Client: The target is a DUF600 family protein from Actinopolymorpha: MADQADLYQQIGQALVDELPEDGWESVKVTCYMVTVVTEFRGTLVRSGGEEDFTPPAATIYYPFKQLREETYEPGKGAWFTATFRMSATGSFSIDYDYDSKPDLRPEPLDETWFDDLETYPRDPELIPAWMPRPDR

The starting antibody Fv, numbered sequentially along each chain, is: VH: QVQLVQSGAEVKKPGSSVKVSCKASGGSFRKYYYSWVRQAPGQGLEWMGGILLIRGITNYAQKFQGRVTITADESTSTAYMELSSLRSEDTAVYYCAREPLLAMSSDLIWGQGTMVTVSS VL: DIQMTQSPSTLSASVGDRVTITCRASRDVDNNLAWYQQKPGKAPKLLIYLAYYLKSGVPSRFSGSGSGTEFTLTISSLQPDDFATYYCQQFDEDGIYTFGGGTKVEIK

Here is the predicted structure of the unmutated complex.
Amino acid sequence: MADQADLYQQIGQALVDELPEDGWESVKVTCYMVTVVTEFRGTLVRSGGEEDFTPPAATIYYPFKQLREETYEPGKGAWFTATFRMSATGSFSIDYDYDSKPDLRPEPLDETWFDDLETYPRDPELIPAWMPRPDR
Amino acid sequence: QVQLVQSGAEVKKPGSSVKVSCKASGGSFRKYYYSWVRQAPGQGLEWMGGILLIRGITNYAQKFQGRVTITADESTSTAYMELSSLRSEDTAVYYCAREPLLAMSSDLIWGQGTMVTVSS
Amino acid sequence: DIQMTQSPSTLSASVGDRVTITCRASRDVDNNLAWYQQKPGKAPKLLIYLAYYLKSGVPSRFSGSGSGTEFTLTISSLQPDDFATYYCQQFDEDGIYTFGGGTKVEIK
């Protein structure tokens, strides 16, 4: 199994392969994931501003899926949103949001949330109020 | 696999300059940050500076500012480090290293090192 | 440039001992700190990145802790293979690298 550093490198390499060789300062990729329902959104910063960037979803899906599995926290669950940022000099960060409703469009079916809770259990008191539950 | 091959050992007199080369093979040269690190006998590692061609960035550690010049030749995939006004305390092994794409997230790729001896 | 102060510079320990090495940064570096092991005649090898994460293949007796300005590398039970010099390293937002002064671990 690749460790988390290898997964970060895979994501970074995939982004650099899609970006122009120069003229960019930083890139942000947001991953929304609930079971197999996944969406990626990207932002590119260049001199003077931000613009939309289409992430290479097919290439970065597996690394993000593996990060979700490896960052599962017993009781707390798996994150729904991950934000990956990198600069042209190689600085990077990744942030996970375990509790906010992911901005998925269209809204996932209730069964998708049930399946995710089955795969990535949470203590009942740590299930967000907005999240559909099978016992209701 | 990327390899970094450095120029051979040098013996220099105080007050002179030395220029060490570092040729990269395999992979993209201009996309990676290439650093120079030295280690005097029995001493620790000192980062001297680095170059990132794709961004036109050259950085120097404050200690070496004014004495070190780092350049690169993309056509030969070779980075260079020149240290001027040499003193005996500059006797060290000088390494080039390719930084990982994401800083500190994996091992550096190191050259074999170049011994520079400064003596009268 | 960030100053990295590493202590101790040298320590002697017996196999089985718990070894603790500290590194202090001159300003807050969040978790942007790595630990390296270097054996004589060899290139340094990454042990820990982002202050906490163990590089693949590194024994679990190695661990990292701390954030901000104070960081610690711990070897829970020193082994003969752990004789080496250890360095902390920081990479700042401008692309400047800084090493600590190093800690030579000598096995008694």

Consultant: Every structure and binding effect here is a computed prediction, not a measurement.

Client: What does VH P100S + VH A103Y + VL D92K do?

Consultant: Predicted binding is weaker. In the reference, CDR-H3 residue A103 forms a backbone-to-backbone hydrogen bond with target G90, while VH P100 and VL D92 only graze the target. Tyrosine may crowd that close approach, but the candidate has no reliable pose to show it.

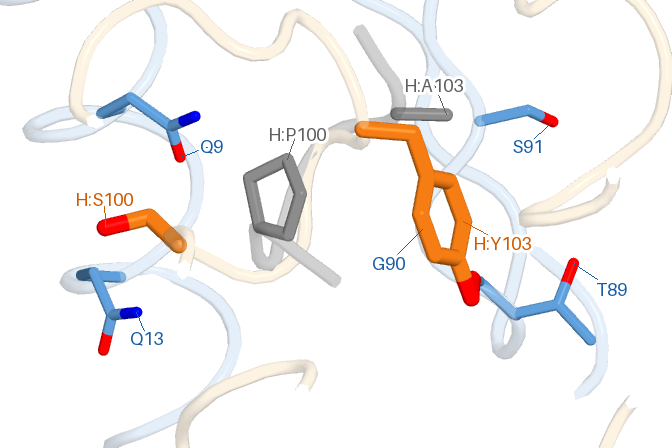
VH A103Y + VH P100S near target Q9 and G90, with old side chains gray, new ones orange and target residues blue. Throughout, dashed lines are the polar contacts of just the one model drawn; the text goes by what most predictions agree on, which may be fewer bonds.

Client: And VH A103L + VL L54I?

Consultant: This is a poorer predicted binder, with uncertain placement. VL L54 has no steady target contact, so suspicion falls on leucine's bulk beside target G90.

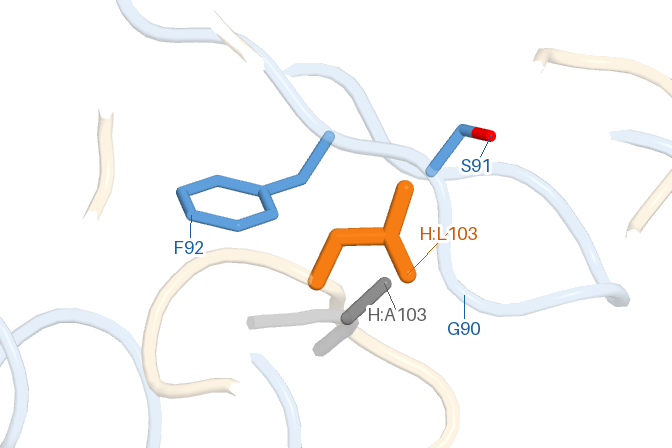
VH A103L, overlaid on the reference pose, near target G90, S91 and F92.

Client: What about VH L101F + VL Y53F?

Consultant: The pair is predicted to be damaging. VH L101 rests on target helix residues G12, Q13 and V16, and VL Y53 brushes target Q4. Both replacements stay hydrophobic or aromatic, and the unresolved pose leaves the loss unexplained.

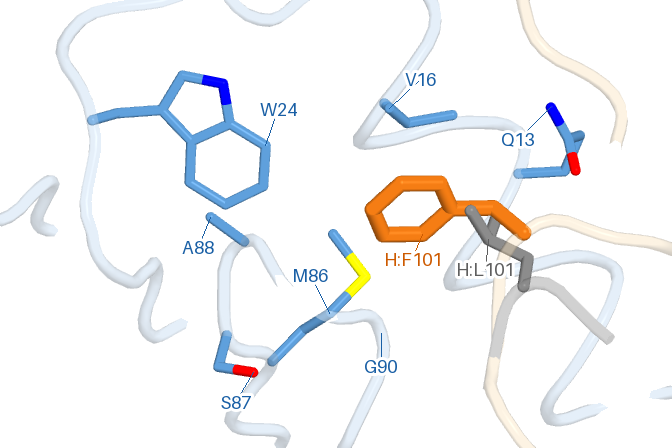
VH L101F near target Q13, V16, W24 and M86.

Client: How does VH I54K + VH A103F + VL F91L fare?

Consultant: It is predicted to bind more weakly. The original residues meet target E21, G90 and S91, respectively. Lysine could complement E21, but no dependable pose emerges; bulk at VH 103 is again a suspect.

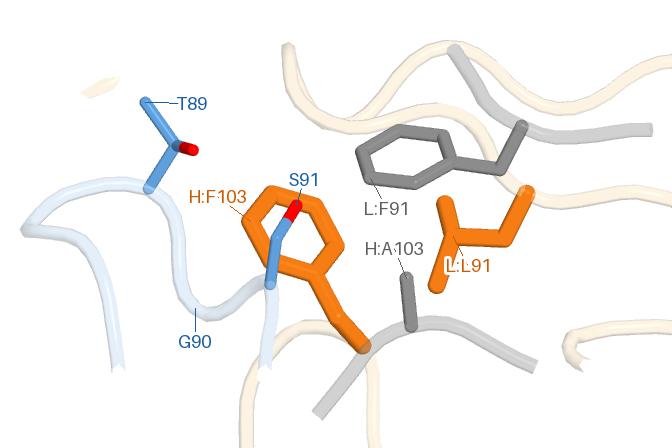
VH A103F + VL F91L near target T89, G90 and S91.

Client: And VH A103Q + VH S105K?

Consultant: Predicted binding weakens. VH S105 hydrogen-bonds to target Q9 and lies against F92. Both mutations put long side chains where small ones sit close to the target, so crowding is plausible, though their new contacts are unknown.

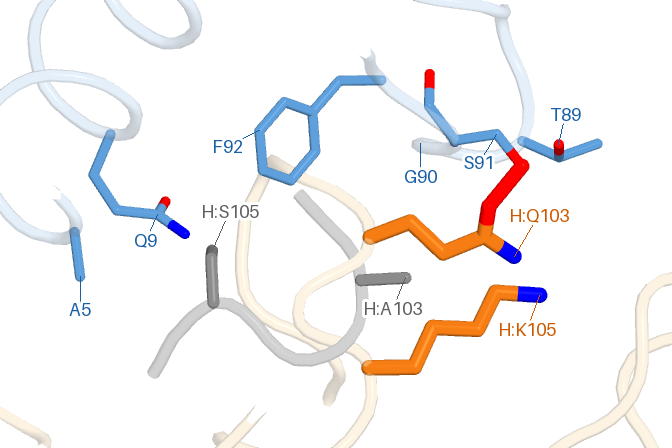
VH A103Q + VH S105K near target Q9, G90 and F92.

Client: What happens with VH I54N + VH L102V + VL Y49R?

Consultant: They are predicted to be damaging, and the model cannot place the candidate. VH L102 nestles among target Y8, Q9, F84, M86 and F92, a largely hydrophobic pocket that shorter valine may underfill. The other mutations alter residues touching target E21 and A5, so blame is unassigned.

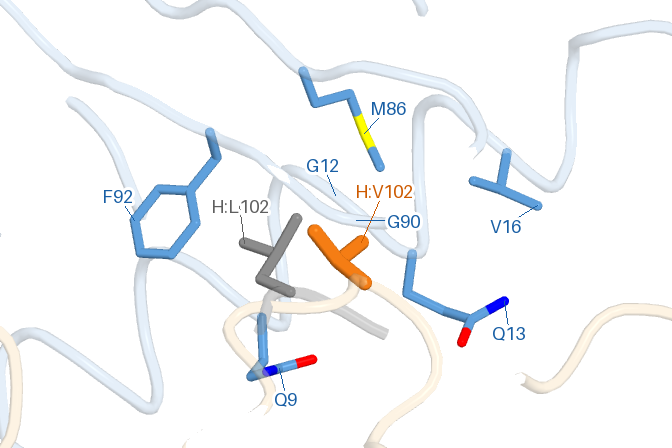
VH L102V, overlaid on the reference pose, near target Q9, M86 and F92.

Client: And VH L102A + VH S105E?

Consultant: This candidate is predicted to bind more weakly, without a trustworthy pose. Alanine removes most of the pocket-filling side chain, while glutamate brings charge beside target F92. Either could be costly.

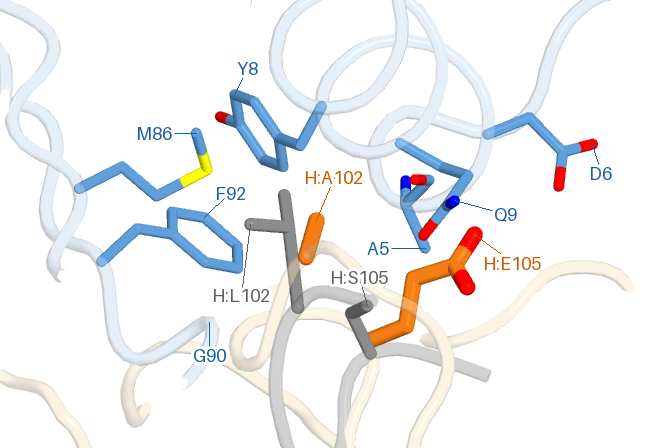
VH L102A + VH S105E near target Y8, Q9, M86 and F92.

Client: What about VH R55F + VL Y49F + VL L50F?

Consultant: Predicted binding is weaker. VH R55 and VL Y49 hydrogen-bond to the target backbone at W24 and A5, and VL L50 leans on target F92. Phenylalanine's side chain cannot supply such bonds, a possible cause, though the new arrangement is uncertain.

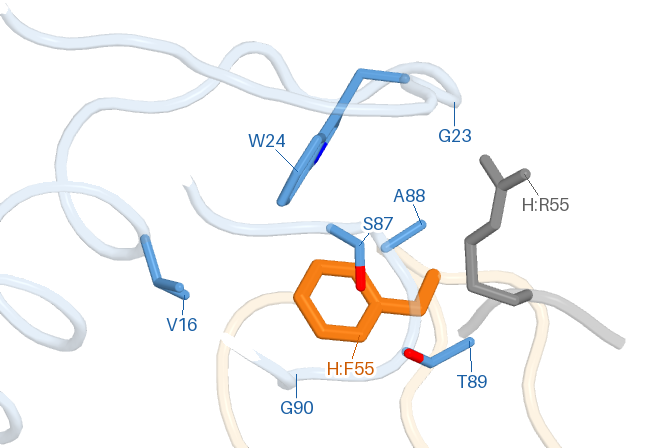
VH R55F near target W24 and A88.

Client: And VH L102G + VL K55Q?

Consultant: The result is a poorer predicted binder with no settled pose. Glycine leaves nothing to fill the pocket, and neutral glutamine cannot keep VL K55's salt bridge to target D3.

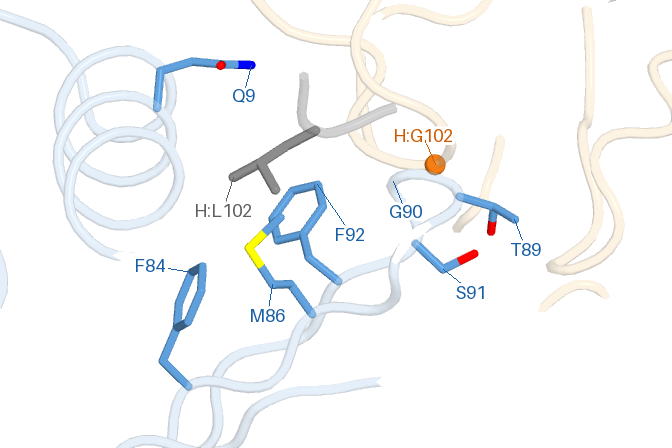
VH L102G, overlaid on the reference pose, near target F84, M86 and F92.

Client: How about VH R30W + VH Y32T + VH S105F?

Consultant: The combination is predicted to be damaging. Tryptophan removes the charge pairing VH R30 with target E21, and phenylalanine removes the hydroxyl at VH 105, beside target Q9. VH Y32 only skims target Q13. Placement is too doubtful to separate these effects.

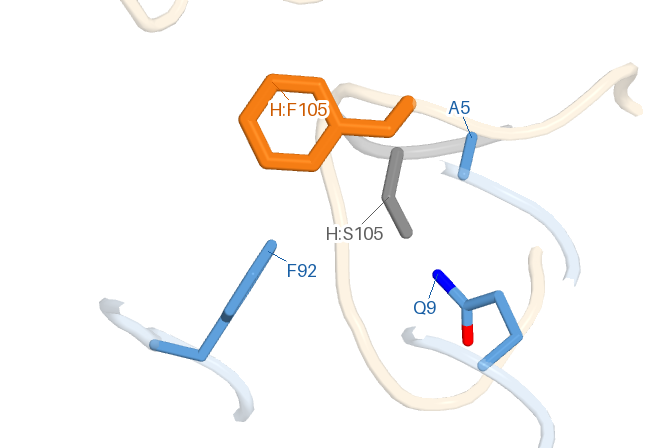
VH S105F near target A5, Q9 and F92.

Client: And VH L101H + VH L102Y + VL Y49L?

Consultant: It is predicted to bind more weakly, again without a clear pose. Both CDR-H3 leucines become more polar rings, which may suit their greasy surroundings poorly, and VL 49 loses its hydroxyl near target A5.

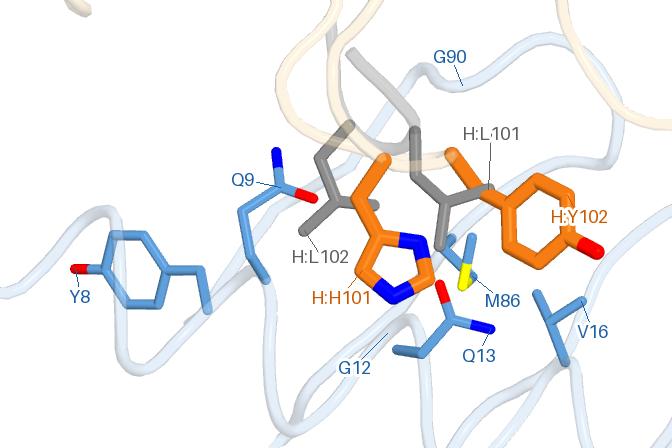
VH L102Y + VH L101H, overlaid on the reference pose, near target Y8, V16 and M86.

Client: What does VL S56G + VL F91L do?

Consultant: Predicted binding is stronger, and this becomes the reference. Glycine keeps the backbone hydrogen bond to target D3 while giving up serine's packing there; leucine still touches target S91. VH A103 now also packs against target G90, and VL K55 against A5. Smaller residues may permit closer seating, though neither mutation is isolated.

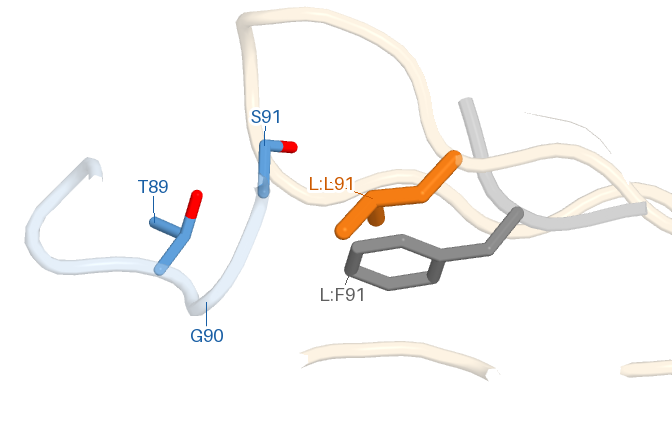
VL F91L near target T89, G90 and S91.

Client: From there, VH I57L + VL N32F?

Consultant: It is a much poorer predicted binder and cannot be placed reliably. The original residues only graze target T89 and S91, respectively, so their contacts do not explain so large a drop.

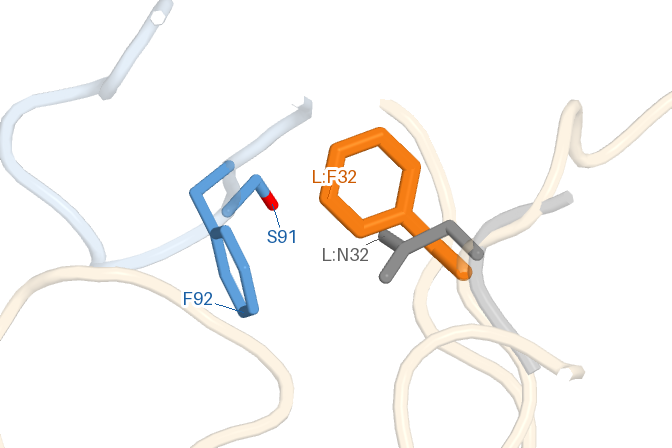
VL N32F, overlaid on the reference pose, near target S91 and F92.

Client: And VH I54P + VH I57K + VH L102I?

Consultant: Predicted binding is far weaker, with no credible pose. Isoleucine branches closer to the backbone than leucine and may fit the pocket badly. Proline could also distort CDR-H2 near target E21, while lysine adds charge near T89.

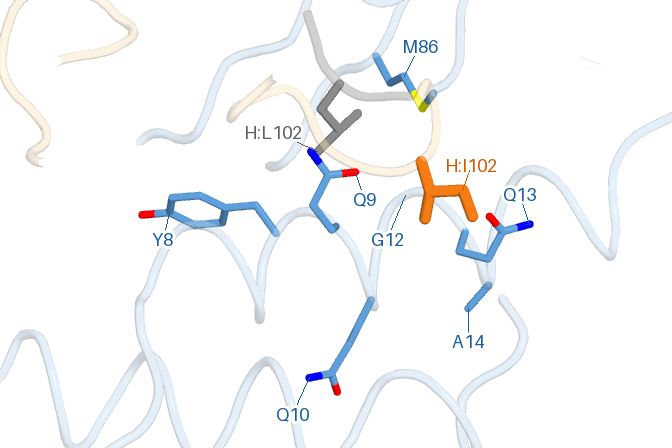
VH L102I, overlaid on the reference pose, near target Y8, Q9, G12 and M86.

Client: What about VH L101F + VL N31D?

Consultant: The pair is predicted to be very damaging. VH L101 contacts target G12, Q13, V16 and M86 in this reference, while VL N31 has no stable partner. The ring might not fit this loop, or added acid might repel the acidic target; the uncertain pose cannot decide.

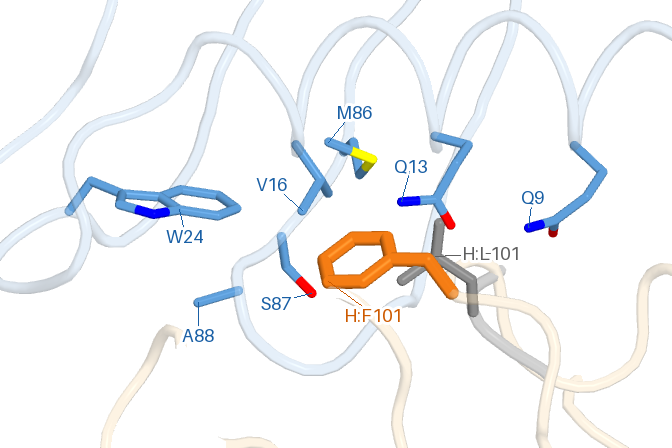
VH L101F near target Q13, V16, W24 and M86.

Client: And VH P100G + VH L101F?

Consultant: This is predicted to bind more tightly and becomes the reference. VH F101 packs against target V16, W24, M86, A88 and G90, and its backbone hydrogen-bonds to Q9 and Q13. VH K31 gains contacts with target Q13 and D17, and VH L102 with G12, although packing by VH I54 on E21 and VH A103 on G90 lapses. Glycine itself scarcely touches the target. Both earlier L101F candidates retained P100, so added flexibility may let the ring settle, but their other mutations differed too.

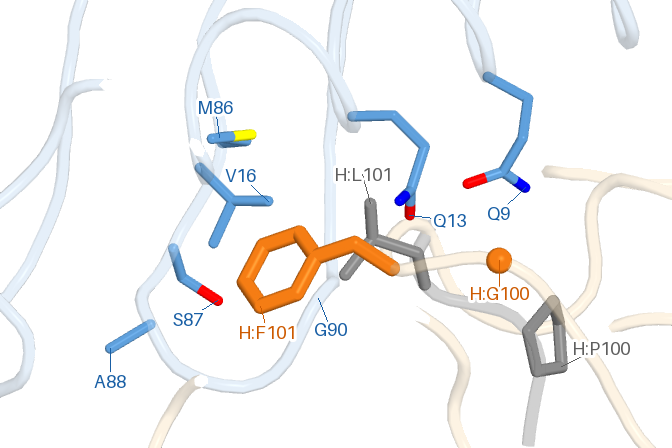
VH L101F + VH P100G near target V16, M86, A88 and G90.

Client: What about VH Y33A + VH I57L + VH L108K?

Consultant: The combination is predicted to be advantageous and is carried forward. VH 33 and 108 have no steady target contact before or after, and VH L57 only brushes target A88 and T89. VH R55 gains a hydrogen bond to the backbone of target W24, while VH F101 loses packing on W24 and VL K55 loses a salt bridge to D6. These shifts do not clearly explain the gain. They do suggest that I57L's earlier poor showing depended on context.

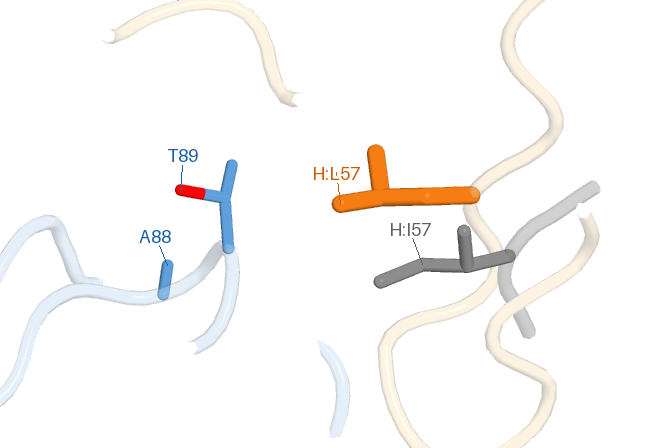
VH I57L near target A88 and T89.

Client: Which design is best overall?

Consultant: That last candidate, a far better predicted binder than the start, with a confidently modeled interface. It carries VH Y33A + VH I57L + VH P100G + VH L101F + VH L108K + VL S56G + VL F91L: VH: QVQLVQSGAEVKKPGSSVKVSCKASGGSFRKYAYSWVRQAPGQGLEWMGGILLIRGLTNYAQKFQGRVTITADESTSTAYMELSSLRSEDTAVYYCAREGFLAMSSDKIWGQGTMVTVSS VL: DIQMTQSPSTLSASVGDRVTITCRASRDVDNNLAWYQQKPGKAPKLLIYLAYYLKGGVPSRFSGSGSGTEFTLTISSLQPDDFATYYCQQLDEDGIYTFGGGTKVEIK

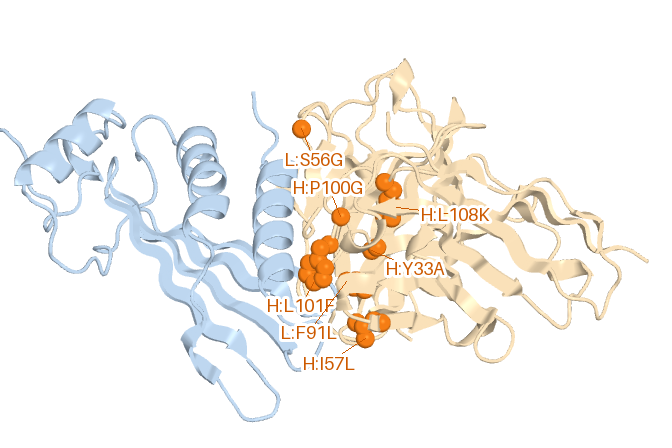
The final complex, with the target pale blue, the binder pale orange and side chains changed from the start as orange spheres.

Client: What does this target want from a binder?

Consultant: The predictions favor a hydrophobic CDR-H3 tip between the target's helix and strands. That means leucine at VH 102, against target Y8, F84, M86 and F92, and phenylalanine at VH 101, against V16, M86 and A88, accompanied by glycine at VH 100. Small VH A103 and S105 hydrogen-bond to target G90 and Q9.

Around that core, they favor positive residues: VH R30, VH K31 and VL K55 pair with target E21, D17 and D3, while VH R55 bonds to target backbone. VL Y49 and L50 cover target F92, with VL G56 and L91 meeting D3 and S91.

They argue against enlarging VH 103 or 105, replacing VH L102, or removing those positive charges. Because every candidate combines mutations, these preferences remain inferences.